Reading a minibinder interface, mutant by mutant

The target is a tail fiber assembly protein from an unclassified Caudoviricetes phage, possibly just one domain: MNNSIYITLNDGKYEYVFNSKDGTQTIKRNGQPWRDETGDNLLLAMAQRIYQLEDEVVELEEDLAAERVGDGW

The starting binder is a three-helix, 92-residue design: SISEEKKAKILRKVAEFEEKKKKGGKEPHIELLEFKIEQAGERADRLNEIVDDHIKENGKPPSKKSSEKYKSLLRTAILLVLLAKRLLKNLQ

Folding the sequences together gives this model.
């Protein structure tokens, strides 16, 4: 059973894969394995993704509100 | 969308933490990662709240498209928490 889930950061520059079966975590930078260097860039990419996530939550909230509008009162 | 100024302020706070990190050794890294864990967790909490509120207010689940987006965003928030905790552990 494949239990890997993943996210991409900074438009695909970083990929973080978490395997819940054995707890392994893999980070790639531009398709290359990351070996704990240039942590500042990864932290910035994380911050950018979290800010994008906030905006996407607001957008979902607006979408959900629009799904209500068809009912009048 | 009313959050653009809020996003800019948050980005400035992160930049300020990054600047303090250059001057303050390793403790600013820990504080920044703890802040990011909290932020990602708050996004997950808000996602659950807005979907729960939708179901309570409308008596029906969100559309299939919105439900899939909710699940994707929730997964993203959880993975960001896990990544931040992993990086924090590496600093210890």
């Amino acid at each position: 059973m494949n239990n890997s889930i993943y996210i991409t950061l900074n438009d695909g520059k970083y990929e973080y894969v978490f395997n819940s079966k054995d707890g392994t975590q893999t980070i790639k930078r531009n398709g290359q394995p990351w070996r704990d260097e240039t942590g500042d860039n990864l932290l910035l990419a994380m911050a950018q993704r979290i800010y994008q996530l906030e905006d996407e939550v607001v957008e979902l909230e607006e979408d959900l509100a629009a799904e209500r509008v068809g009912d009048g009162w | 969308s009313i959050s653009e100024e809020k996003k800019a302020k948050i980005l400035r706070k992160v930049a300020e933490f990054e600047e303090k990190k250059k001057k303050g050794g390793k403790e600013p890294h820990i504080e920044l990662l703890e802040f990011k864990i909290e932020q990602a967790g708050e996004r997950a909490d808000r996602l659950n709240e807005i979907v729960d509120d939708h179901i309570k207010e409308n008596g029906k689940p969100p559309s299939k498209k919105s439900s899939e987006k909710y699940k994707s965003l929730l997964r993203t928030a959880i993975l960001l928490v896990l990544l931040a905790k992993r990086l924090l552990k590496n600093l210890q």

The site follows a target helix, from hydrophobic Leu43, Met46 and Ile50 toward an acid-rich end, and includes neighboring strands bearing Ile5, Ile7 and Tyr16. All structures and outcomes here come from computation, with no affinity measured. Mutations always belong to the binder, and each mutant is made from and compared with the incumbent, the best design so far.

What do L79A and L80G do? Binder Leu79 lies on the target's strands, and Leu80 against target Ile7, Arg49 and Ile50. Prediction: the mutant is less likely to bind, by the model. Ala79 loses target Ile5 and Tyr6, and Gly80 only grazes the target helix, probably leaving hydrophobic surface underfilled.

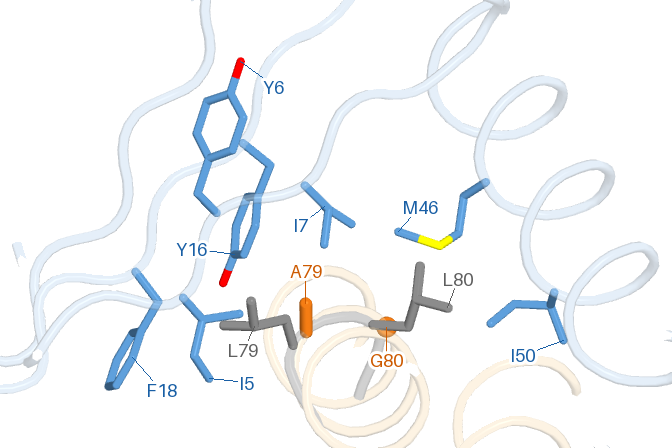
L79A and L80G near target Ile5, Ile7, Tyr16 and Ile50, with old side chains gray, new ones orange and target residues blue. Here and below, any dashes link polar atoms that lie close in one sampled model; a bond that most other predictions lack is treated as absent in the text.

What about I50E, S66Q and A77I? Binder Ile50 meets target Leu60, Glu61 and Leu64, Ser66 hydrogen-bonds to target Glu67, and Ala77 brushes target Leu53. Prediction: binding is far less likely, and the model finds no reliable arrangement. A carboxylate among leucines and acids is a plausible culprit, though untested alone.

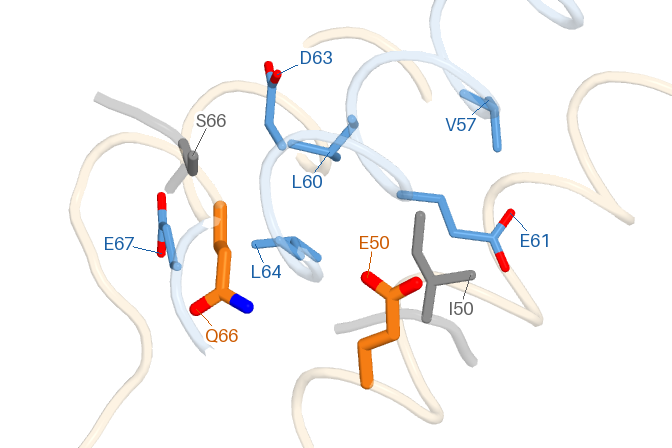
I50E and S66Q, overlaid on the incumbent's pose, near target Leu60, Glu61, Leu64 and Glu67.

How do E57Q and L79N fare? Binder Glu57 forms a salt bridge with target Arg68, while Leu79 covers the strands. Prediction: the odds of binding hardly move. Gln57 hydrogen-bonds to Arg68, and Asn79 to the backbone of target Tyr6, perhaps compensating for what is lost.

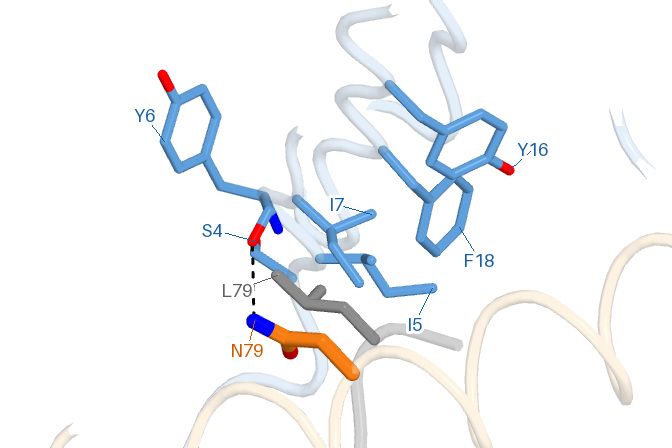
L79N beside target Ile5, Tyr6, Ile7 and Tyr16.

What follows from L47I, N58E and R86I? These binder positions touch target Val57, Arg68 and Gln25, respectively. Prediction: the mutant is much less likely to bind. Its placement is too uncertain for contacts to explain why.

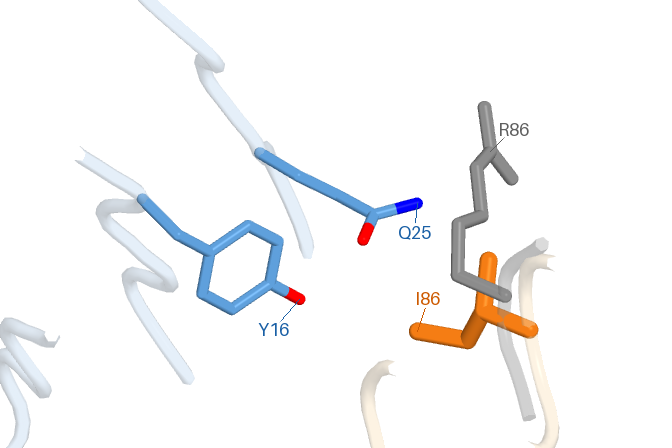
R86I with target Tyr16 and Gln25.

And E18H, E57Y and L82Y? Binder Glu18 sits near the like-charged target Asp40, Glu57 pairs with target Arg68, and Leu82 touches target Phe18. Prediction: binding is about as likely as before. His18 rests on Asp40, Tyr82 turns to target Tyr16, and Tyr57 scarcely reaches Arg68. That salt bridge again looks dispensable.

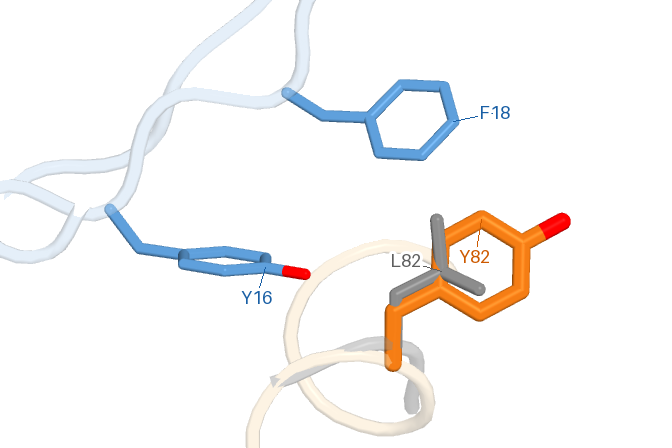
L82Y near target Tyr16 and Phe18.

What happens with K6R, E57G and L73V? Binder Lys6 and Glu57 pair with target Glu54 and Arg68, and Leu73 lies on target Leu53 and Glu56. Prediction: the model rates binding far less likely and cannot place the binder confidently. Glycine and valine both favor helices less than the residues they replace, which may contribute.

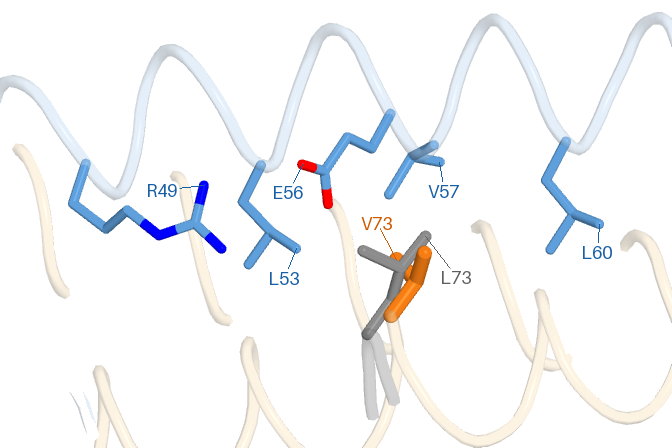
L73V beside target Leu53, Glu56 and Leu60.

Do E18Y and L33V matter? Binder Glu18 neighbors target Asp40, and Leu33 rests on target Leu43. Prediction: the likelihood of binding is essentially unchanged. Tyr18 contacts Asp40, while Val33 nearly loses Leu43. The effects may be small or may cancel.

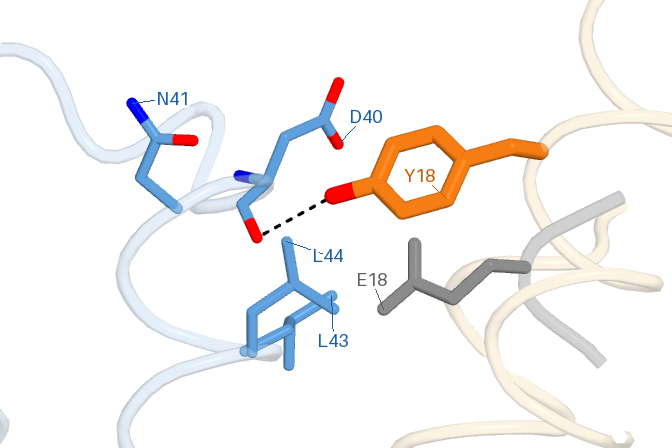
E18Y near target Asp40, Leu43 and Leu44.

What of L32T, P62D and L73V? Binder Leu32 grazes target Leu43, loop residue Pro62 sits on target Leu64, and Leu73 on target Leu53 and Glu56. Prediction: this mutant is far less likely to bind. The binder shifts, Thr32 has no stable contact, and Asp62 leaves Leu64 for the edge of acidic target Glu67. Val73 keeps its partners and adds target Leu60, so although L73V features in another large drop, its role is unclear.

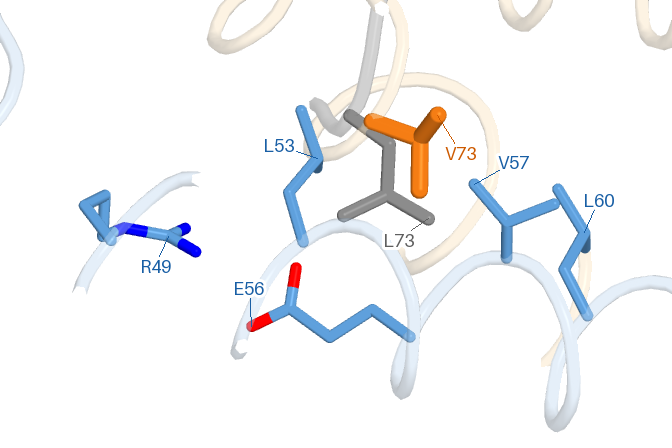
L73V among target Arg49, Leu53, Glu56 and Leu60.

How about K36Q and S66I? Binder Lys36 lies over target Ala47 and Ile50, and Ser66 hydrogen-bonds to target Glu67. Prediction: the mutant is far more likely to bind, by the model, and becomes the incumbent. Gln36 hydrogen-bonds to the backbone of target Leu43 and contacts Met46 and Ile50. Ile66 spreads across target Leu60, Asp63, Leu64 and Glu67. Removing a charge from one hydrophobic patch and covering another could both help, but neither is isolated.

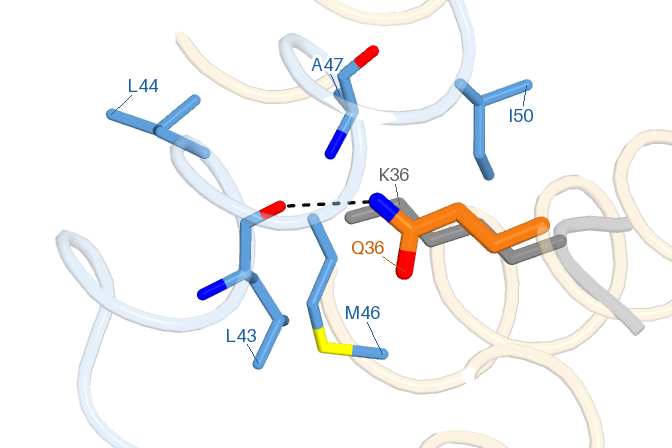
K36Q with target Leu43, Met46, Ala47 and Ile50.

What do E18R, S63N and L83M bring? Binder Glu18 now skims target Leu44, Ser63 hydrogen-bonds to target Glu67, and Leu83 nestles among target Tyr16, Ile27 and Met46. Prediction: binding becomes less likely. Arg18 contacts Leu44 and Asn63 keeps the hydrogen bonding, while Met83 trades Ile27 for target Leu9. Flexible methionine may fit this pocket less snugly.

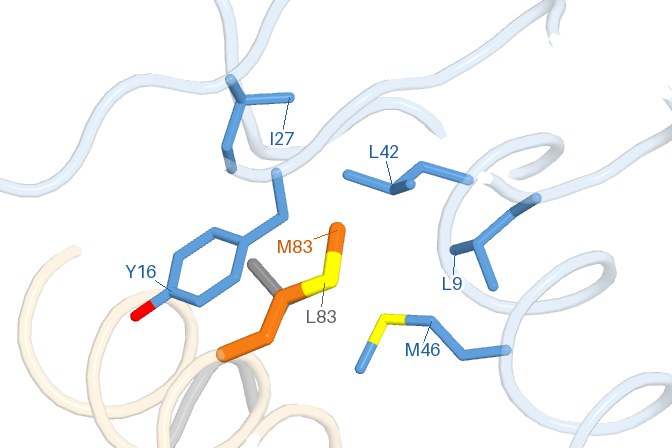
L83M among target Leu9, Tyr16, Ile27 and Met46.

What comes of N58Y and A84K? Binder Asn58 and Ala84 only lightly touch target Arg68 and Met46, respectively. Prediction: the chance of binding falls sharply. Tyr58 lies against Arg68, and Lys84 against target Met46 and Ile50. Despite the added contact, a charge in that hydrophobic patch is probably costly.

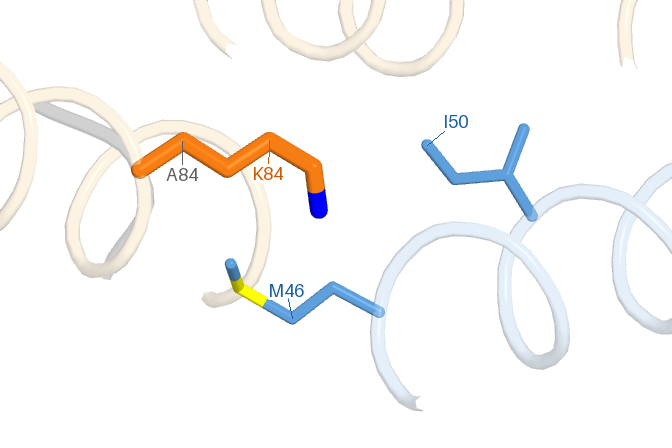
A84K beside target Met46 and Ile50.

And K7M, L32W and S63N? Binder Lys7 touches target Tyr51 and Glu54 and pairs with Asp55, Leu32 meets target Leu43, and Ser63 bonds to target Glu67. Prediction: the model finds this mutant less likely to bind. Trp32 gains contacts, but Met7 retains only Tyr51. The lost salt bridge may matter, as may Asn63, which also appeared in an earlier decline.

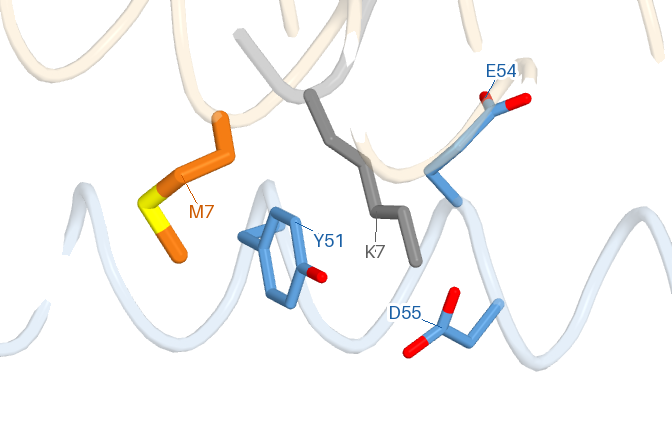
K7M near target Tyr51, Glu54 and Asp55.

Where do R46K and N90S lead? Binder Arg46 pairs with target Glu54 and touches Val57, and Asn90 hydrogen-bonds to target Glu37. Prediction: binding is neither more nor less likely. Lys46 pairs with target Glu61 instead, and Ser90 only brushes Glu37, suggesting that neither original bond is essential.

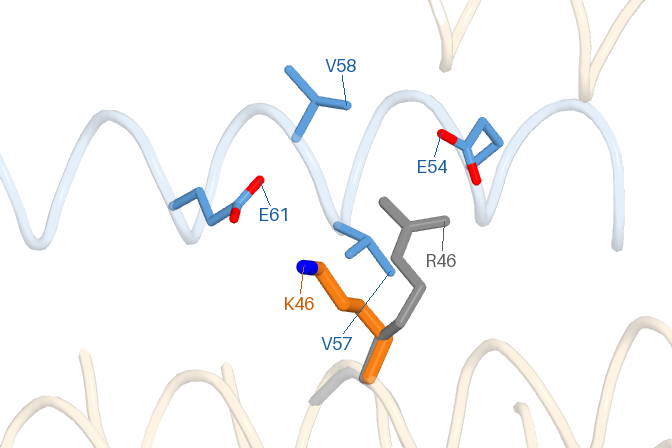
R46K with target Glu54, Val57 and Glu61.

What do I10V and L80F change? Binder Ile10 covers target Ile50 and Tyr51, and Leu80 touches target Ile7, Met46 and Arg49. Prediction: the mutant is less likely to bind. Val10 loses Ile50, while Phe80, like Gly80 before it, loses Ile7 and Arg49. Leucine's shape seems to suit this spot, though position 80 never changes alone.

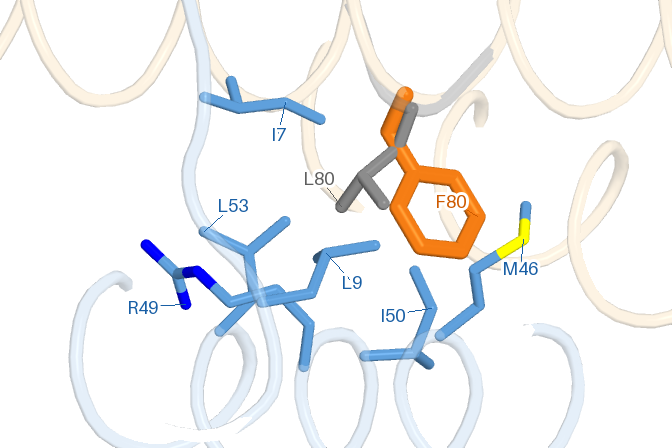
L80F among target Ile7, Met46, Arg49 and Ile50.

How do K6H, R46G and R75E turn out? Binder Lys6 and Arg46 both engage target Glu54, and Arg75 rests on target Ile5. Prediction: the model sees little difference in the likelihood of binding. His6 hydrogen-bonds to Glu54, Glu75 keeps Ile5, and Gly46 makes no lasting contact, so Arg46 again appears optional.

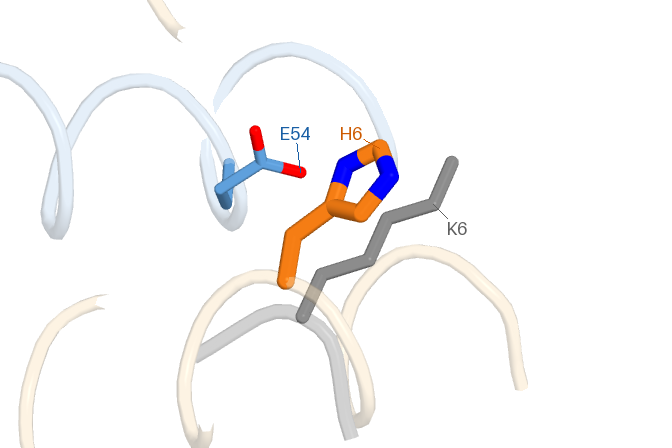
K6H beside target Glu54.

What about L33Q, L73K and R86K? Binder Leu33 touches target Leu43, Leu73 lies on target Leu53 and Glu56, and Arg86 bonds to the backbone of target Gln25. Prediction: this mutant is more likely to bind and replaces the incumbent. Gln33 keeps Leu43. Lys73 preserves its packing and adds a salt bridge to Glu56, while Lys86 reaches target Ile27 and pairs with Glu37. Lysine probably suits both sites because its chain covers nonpolar surface while its tip meets an acid.

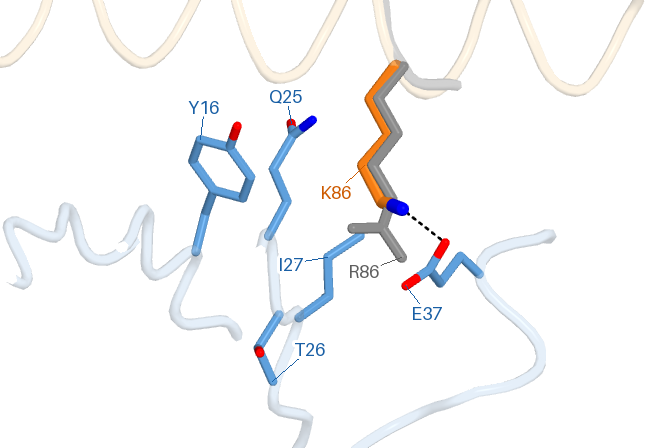
R86K with target Gln25, Ile27 and Glu37.

The best design overall carries K36Q, S66I, L33Q, L73K and R86K. Its modelled interface is confident, and it is predicted to be far more likely to bind than the start: SISEEKKAKILRKVAEFEEKKKKGGKEPHIELQEFQIEQAGERADRLNEIVDDHIKENGKPPSKKISEKYKSKLRTAILLVLLAKKLLKNLQ

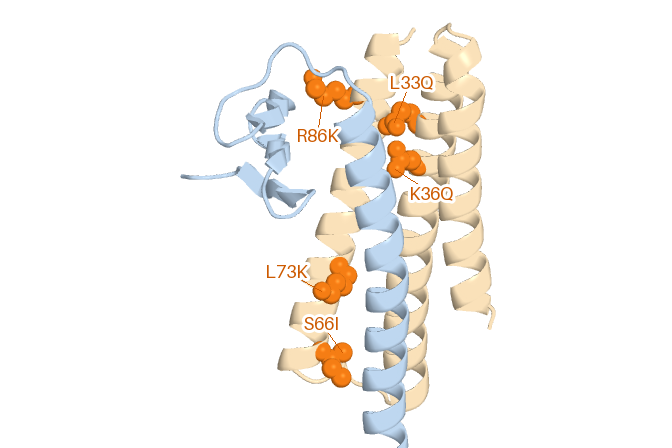
The final complex, with the target pale blue, the binder pale orange and side chains that differ from the start as orange spheres.

Since mutations came in groups, advice on single positions remains inference. The predictions favor aliphatic binder residues on the target's hydrophobic patches: Leu80 and Leu83 around target Met46 and the strands, and Ile50, Pro62 and Ile66 around target Leu64. They favor a neutral amide at binder position 36, bonding to the target's backbone, and lysines at 7, 73 and 86, facing target Asp55, Glu56 and Glu37. Binder positions 46 and 57 can spare their salt bridges, and 79 accepts asparagine. The predictions discourage charge against target Met46 and Ile50, acids at binder positions 50 and 62, glycine or phenylalanine at 80 and, more tentatively, valine at 73, asparagine at 63 and replacement of Asn58.